Interviewer: What is the target, and where does the binder meet it?

Designer: It is a ferredoxin from Actinomycetes. The site is a short stretch of helix and the loops around it, and the binder is an antibody Fv. All structures and binding outcomes here are computed predictions, with nothing measured in an assay.

Interviewer: The target sequence is: MAYVITEACIDVQDRACMEECPVDCIYPGDRMMYIHPDECVDCGKCVPACPSQAIHSEYSVPPAQQAFVDANAVFVRTHGLRGGGEDADPVGEDHPLVAERRPR

The starting antibody is: VH: QVQLVQSGAEVKKPGASVKVSCKAFGYTFLSHSLHWVRQAPGQGLEWVGWIKPSSGRTRYAQKFQGRVTMTRDTSISTAYMELSRLRSDDTAVYYCARRMGGFKQTIRSWGQGTMVTVSS VL: DIQMTQSPSSVSASVGDRVTIACQASQYIFELLNWYQQRPGKAPQLLIYAASELQSGVPSRFSGSGSGTDFTLTINSLQPEDFATYYCQQAWDSTTTFGGGTKLEIK

Backbone model:
Amino acid sequence: MAYVITEACIDVQDRACMEECPVDCIYPGDRMMYIHPDECVDCGKCVPACPSQAIHSEYSVPPAQQAFVDANAVFVRTHGLRGGGEDADPVGEDHPLVAERRPR
Amino acid sequence: QVQLVQSGAEVKKPGASVKVSCKAFGYTFLSHSLHWVRQAPGQGLEWVGWIKPSSGRTRYAQKFQGRVTMTRDTSISTAYMELSRLRSDDTAVYYCARRMGGFKQTIRSWGQGTMVTVSS
Amino acid sequence: DIQMTQSPSSVSASVGDRVTIACQASQYIFELLNWYQQRPGKAPQLLIYAASELQSGVPSRFSGSGSGTDFTLTINSLQPEDFATYYCQQAWDSTTTFGGGTKLEIK
């Protein structure tokens, strides 16, 4: 099971979640941070760290934001991101769900 | 091959400060947090703190808050730990250490250690 | 800071023995627990990470187990090179901490 970053992170990217993740499984896109579901250890340290309250367990993601479950997983998998978000090269893009949103 | 090379042994009087350096080789210095861990003679390991070289952000063990400062010079891939208001119980070997990729707090590579002796 | 309690503080054993070392965290840390070996005069070396994962090059006679607050390191068929001090470390919090150590001595 994993945690999921949702809409409130778009165009904020505080990154406190990344600093608190003990397994370094949170990866930056251009406008949003993304959690790698296969690397996540379900510890929940990222949730209280996020000032935008953007992070939910996959069981508690609001119904209107369920598409973000797949957006987190698809982004990290299709860009081959693994082994640590702090070491990852900038991707310079986002999942289509995020990329097509109007900028703030 | 990852290598961490520390500055030489220091002898200090109580109340003084010491600054230990740690030069990194064989990896991308900016990408990995660098830890400082100390060990008093005959005693266990004691975590002092870490620094993230890319941002300069730090975290210190509660015991050292207010007395320790960790910095870095990214142009020469070198980290520093400064401990102020030294006491005799600060006598220890001070290690710098690099984390394992994908695990922020897991240490894989250690420097050779720097003996700091605080005596009157 | 999370406190890590190791037991025993020392143990005497013979070559070929099985030894277990315990580590207890002051709060739930999932499986984010590491073990290190330190020989006299040397820097520590990583043995086990994530409670049970052997670091590359570590002999299979070493194993780790546990989750939550209670963890063990087991050495099966003790060898002469295993006489050293062993430390656990919680890797759950960004302000990591070590246990007090367990010195393993030859009988």

Numbering is sequential along each chain. HC and LC mark the antibody's heavy and light chains, and unmarked residues are the target's. How do they fit together?

Designer: The heavy chain sets positive side chains against acids: HC K52 with E86, HC R57 with E19, HC R59 with E20, and HC R99 with D24 and E86. HC K104 also pairs with E86 and hydrogen-bonds to the backbone of M18 and P22. LC F30, LC L32 and LC W92 cover a patch around P22, C43 and K45, while LC D93 forms a salt bridge with K45.

Interviewer: Trial 1 makes the swaps HC R99Q and LC S94D. What happens?

Designer: The pair is computed to be about neutral, so the starting design stays. Uncharged glutamine in CDR-H3 gives up the salt bridges to D24 and E86, and the CDR-L3 aspartate loses serine's faint contact with E20. The HC R59 and LC D93 salt bridges go too. New hydrogen bonds, from HC K104 to the C21 backbone and from the LC W92 backbone to K45, may compensate.

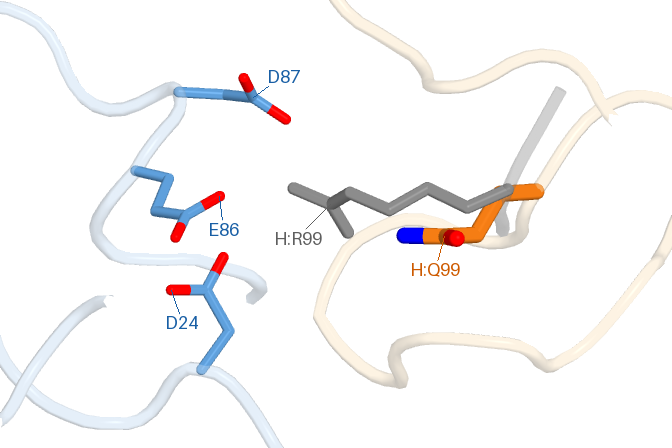
HC R99Q is shown with target D24, E86 and D87, with the old side chain gray, the new one orange and target residues blue. Here and below, any dashes link polar atoms that lie close in one sampled model; a bond that most other predictions lack is treated as absent in the text.

Interviewer: What about trial 2, with HC H32R, HC R57Y, HC R59E and LC L32K?

Designer: That set is computed to be strongly unfavorable, and the antibody cannot be placed reliably. CDR-H2 loses the arginines that pair with E19 and E20, and the new glutamate could repel E20. A charged lysine also replaces the leucine resting on P22. Any of these might contribute.

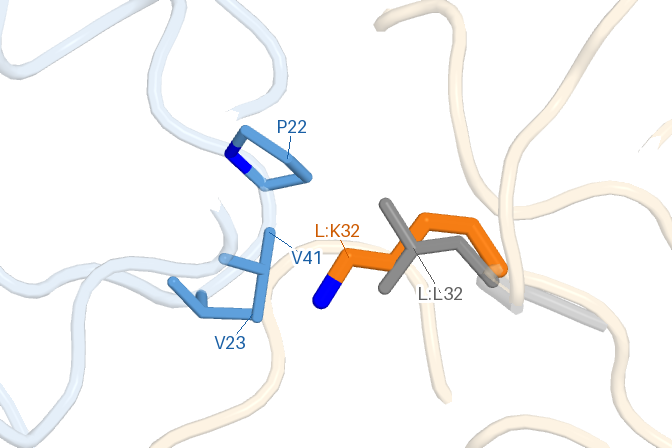
LC L32K is overlaid on the earlier design's pose beside target P22, V23 and V41.

Interviewer: Trial 3 brings HC S31T and HC F103Y. How does it fare?

Designer: It is computed to be favorable and becomes the best design so far. In CDR-H1, threonine, a methyl group larger, settles against E86, which serine only grazes. The CDR-H3 tyrosine brushes P22 and V23 just as phenylalanine does. Elsewhere, HC H32 meets E86 and LC S94 hydrogen-bonds to E20, although HC R99 lets go of D24. A closer fit around E86 may explain the gain, but neither swap is tested alone.

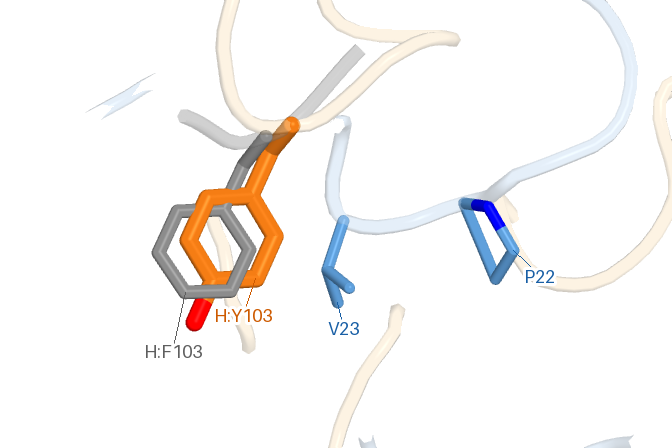
HC F103Y is shown beside target P22 and V23.

Interviewer: And trial 4, HC R57Y with LC W92D?

Designer: Together they are computed to be very unfavorable, leaving no dependable pose. The arginine pairs with D14 and E19, which neutral tyrosine cannot do through charge. The tryptophan lies against C43 and K45, and a small, charged aspartate is probably a poor cover for that surface.

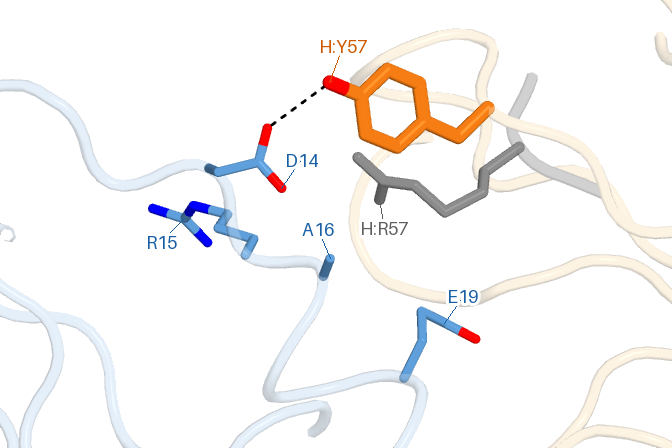
HC R57Y is shown with target D14, R15, A16 and E19.

Interviewer: Trial 5 combines HC R59G and LC F30W. What is the prediction?

Designer: This variant is computed to be strongly unfavorable, and its placement is uncertain. Glycine removes the side chain that pairs with E20 and may loosen the backbone. In CDR-L1, phenylalanine only skims V41, and it is unclear whether the larger tryptophan fits.

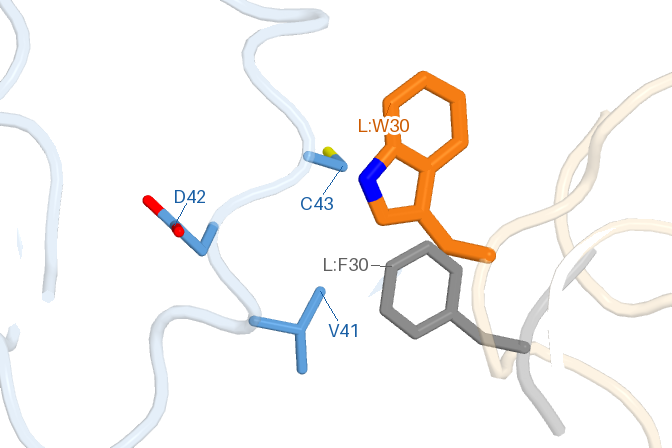
LC F30W is shown near target V41, D42 and C43.

Interviewer: In trial 6 the swaps are HC G101R, HC Y103V, LC D93Q and LC S94K. How do they do?

Designer: They are computed to be highly unfavorable, with no trustworthy pose. LC D93 loses the charge that pairs with K45, and LC S94 the hydroxyl that bonds to E20. HC G101 reaches E86 through its backbone, a close approach that arginine might obstruct. Adding positive charge near acids is apparently not enough.

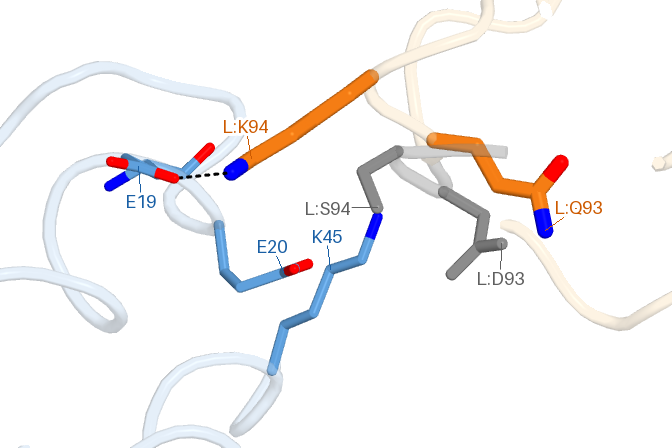
LC S94K and LC D93Q are shown with target E19, E20 and K45.

Interviewer: What does trial 7 give, with HC G102P and LC W92L?

Designer: The result is computed to be favorable, and both swaps carry forward. Proline trades glycine's backbone hydrogen bond to D24 for packing against G83, and may stiffen CDR-H3. Leucine keeps tryptophan's contacts with C43 and K45, suggesting that a nonpolar side chain suffices there without a ring. HC K52 gains a salt bridge to D87 and HC R99 regains D24, while CDR-H1 loses contacts with E86 and D87. The credit belongs to the pair.

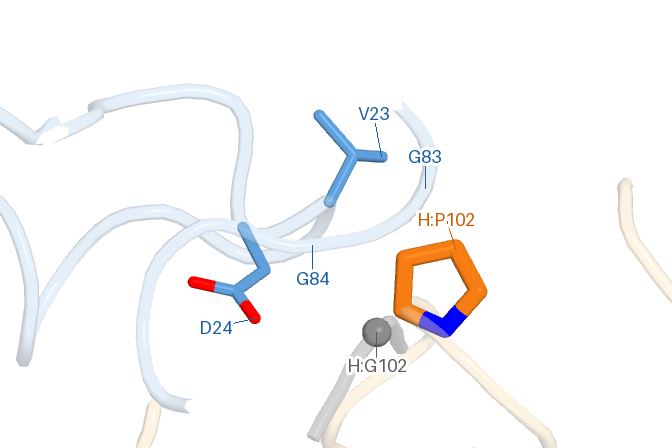
HC G102P is shown with target V23, D24, G83 and G84.

Interviewer: Trial 8 has HC L30I, HC T31I, LC L32H and LC D93Y. What follows?

Designer: The combination is computed to be strongly unfavorable, and the antibody sits differently. Where LC L32 rests on P22, histidine now just grazes R15. The tyrosine replacing LC D93 lies against D89 and P90, with the K45 salt bridge gone. Neither isoleucine makes firm contact. Losing the light chain's footholds may be what shifts the pose.

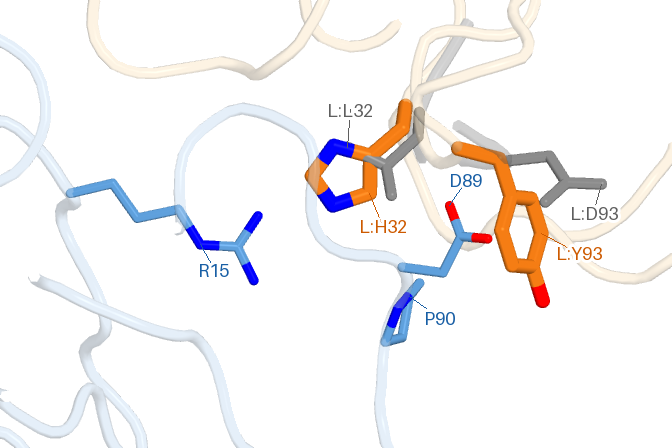
LC D93Y and LC L32H are shown with target R15, D89 and P90, with the old binder overlaid on the variant's pose.

Interviewer: How about trial 9: HC P102V, HC K104I, LC D93Y and LC S94D?

Designer: These are computed to be very unfavorable, and no clear pose emerges. HC K104 bonds to the backbone of M18 and C21 and pairs with E86, and isoleucine has no amino group for either job. The charge facing K45 also disappears, and an acid replaces the serine beside E20, so several causes are plausible.

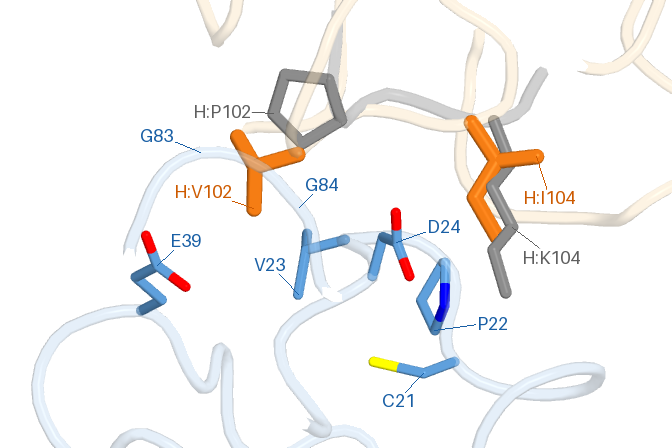
HC K104I and HC P102V are shown with target C21, P22, V23, D24 and G83.

Interviewer: Trial 10 introduces HC K52S, HC K104W, LC F30P and LC L32T. What comes of it?

Designer: It is computed to be highly unfavorable, without a reliable placement. Serine cannot keep the HC K52 salt bridges to E86 and D87, and bulky tryptophan is unlikely to mimic the slender, charged HC K104. The smaller light-chain residues probably cover D42, C43 and P22 less well.

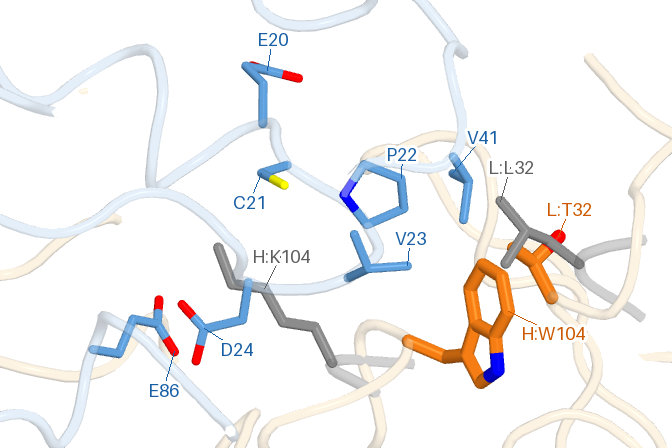
HC K104W and LC L32T are shown with target C21, P22, D24, V41 and E86.

Interviewer: And trial 11, with HC P102A, HC Y103K, LC A91F and LC D93Y?

Designer: This group is computed to be strongly unfavorable, and its pose is unresolved. It replaces the proline against G83 and the tyrosine that now lies on V23, and removes the acid facing K45. Phenylalanine might also crowd P22, which LC A91 already brushes.

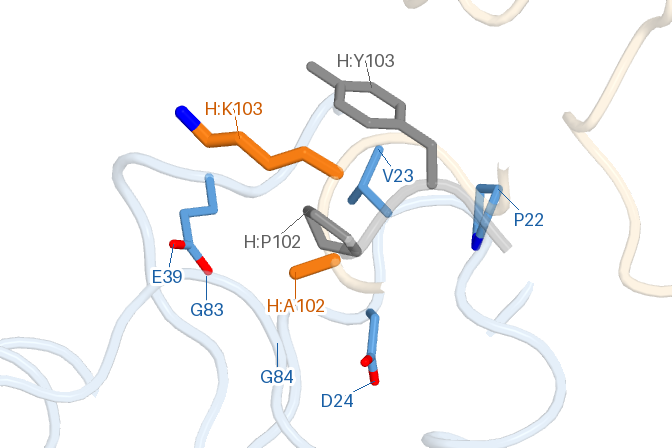
HC P102A and HC Y103K are shown with target P22, V23, D24 and G83.

Interviewer: Trial 12 makes HC T31N, HC H32K, HC R57I and HC Y103G. How does that compare?

Designer: Against the best design so far, it is computed to be very unfavorable. The new lysine gains a salt bridge to D87, but isoleucine loses the one to E19, and glycine gives up the packing against V23. HC K52 shifts from D87 to E19, and HC K104 releases the C21 backbone. The losses seem to outweigh the new charge pairs.

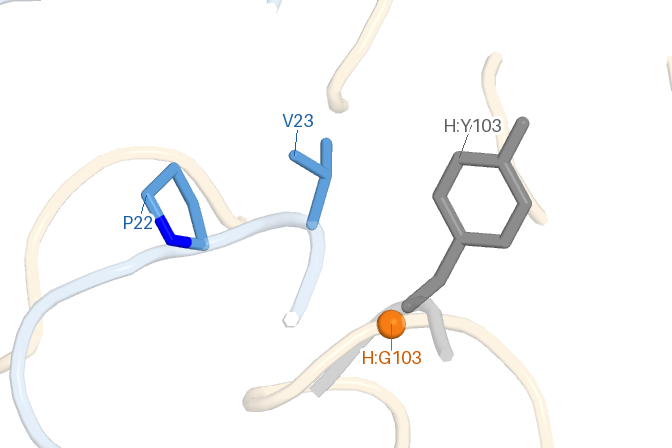
HC Y103G is shown beside target P22 and V23.

Interviewer: What of trial 13, HC T31N with LC S94Y?

Designer: The pair is computed to be unfavorable, though less severely. Asparagine, like threonine, only skims D87. Tyrosine leans on E20 where serine hydrogen-bonds to it, suggesting that a short hydroxyl side chain suits this acid better, though the swap is not isolated.

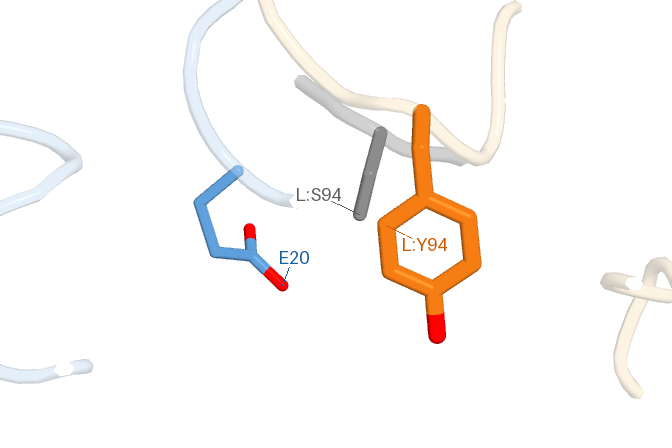
LC S94Y is shown beside target E20.

Interviewer: Trial 14 has HC H32G, HC S33A, HC W50Y and HC S55D. What happens?

Designer: These swaps are computed to be favorable, and all join the best design so far. Histidine hardly reaches D87, whereas glycine bonds to it through the backbone, perhaps because it can approach more closely. In CDR-H2, tyrosine hydrogen-bonds to E19, where tryptophan has no lasting contact. HC positions 33 and 55 have none before or after. HC K52 exchanges D87 for E19, and HC R99 loses D24. The new hydrogen bonds are a plausible cause, but the swaps cannot be separated.

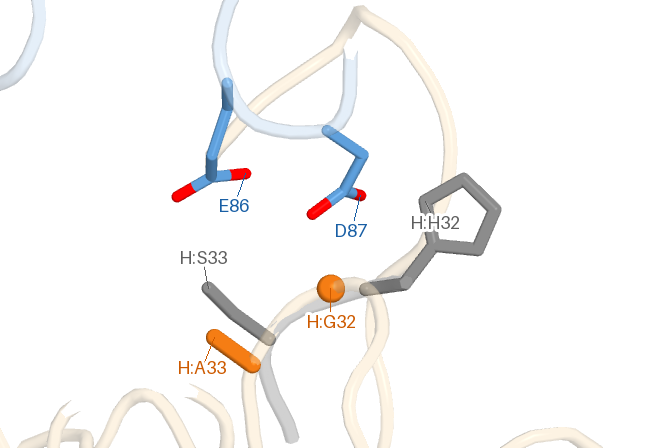
HC H32G and HC S33A are shown with target E86 and D87.

Interviewer: Trial 15 pairs HC R99F with HC Y103F. How does it fare?

Designer: It is computed to be strongly unfavorable and is not kept. HC F99 loses arginine's salt bridge to E86, while HC F103 still lies on V23. HC K52 releases E19 and HC K104 packs less with P22, though other salt bridges form. The contacts do not fully explain so large a drop. Since trial 1 tolerates glutamine at HC position 99, the ring's bulk or the changed surroundings may matter more than charge.

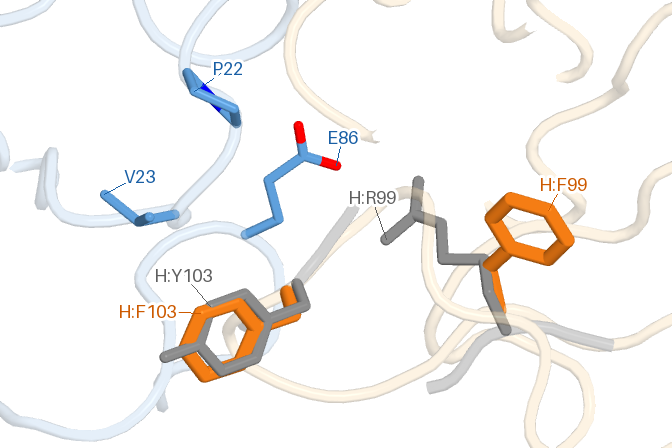
HC Y103F and HC R99F are shown with target P22, V23 and E86.

Interviewer: Which design is best overall?

Designer: The one from trial 14, carrying HC S31T, HC H32G, HC S33A, HC W50Y, HC S55D, HC G102P, HC F103Y and LC W92L. It is computed to be far more favorable than the start, with moderate confidence in its interface. Its sequence is: VH: QVQLVQSGAEVKKPGASVKVSCKAFGYTFLTGALHWVRQAPGQGLEWVGYIKPSDGRTRYAQKFQGRVTMTRDTSISTAYMELSRLRSDDTAVYYCARRMGPYKQTIRSWGQGTMVTVSS VL: DIQMTQSPSSVSASVGDRVTIACQASQYIFELLNWYQQRPGKAPQLLIYAASELQSGVPSRFSGSGSGTDFTLTINSLQPEDFATYYCQQALDSTTTFGGGTKLEIK

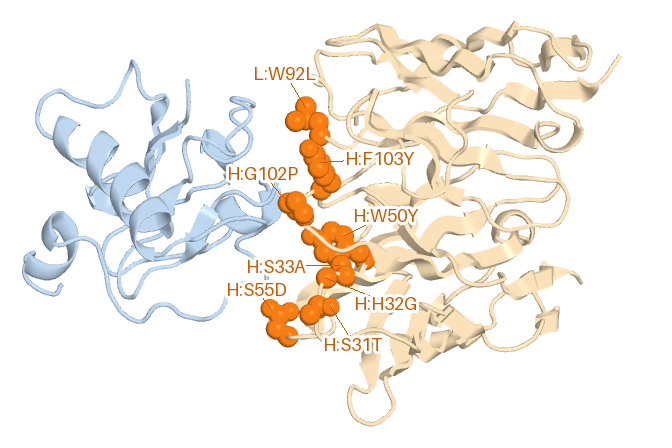
The whole final complex shows the target in pale blue, the binder in pale orange and side chains that differ from the start as orange spheres.

Interviewer: So what does this target want from a binder?

Designer: The predictions favor well-placed positive charges and hydrogen bonds for its acids: HC K52 and HC Y50 at E19, HC R59 and LC S94 at E20, HC K52 and HC R99 at E86, and the small HC T31 and HC G32 at D87. HC K104 reaches the backbone of M18, C21 and P22, and the acidic LC D93 answers K45.

They also favor nonpolar packing, with LC L32 on P22, HC Y103 on V23, HC P102 on G83, and LC F30 and LC L92 around C43. They disfavor combinations that replace HC K104, strip the CDR-H2 arginines, neutralize LC D93 or put charges into those packing positions. Because every trial changes several residues, each single-position preference remains an inference.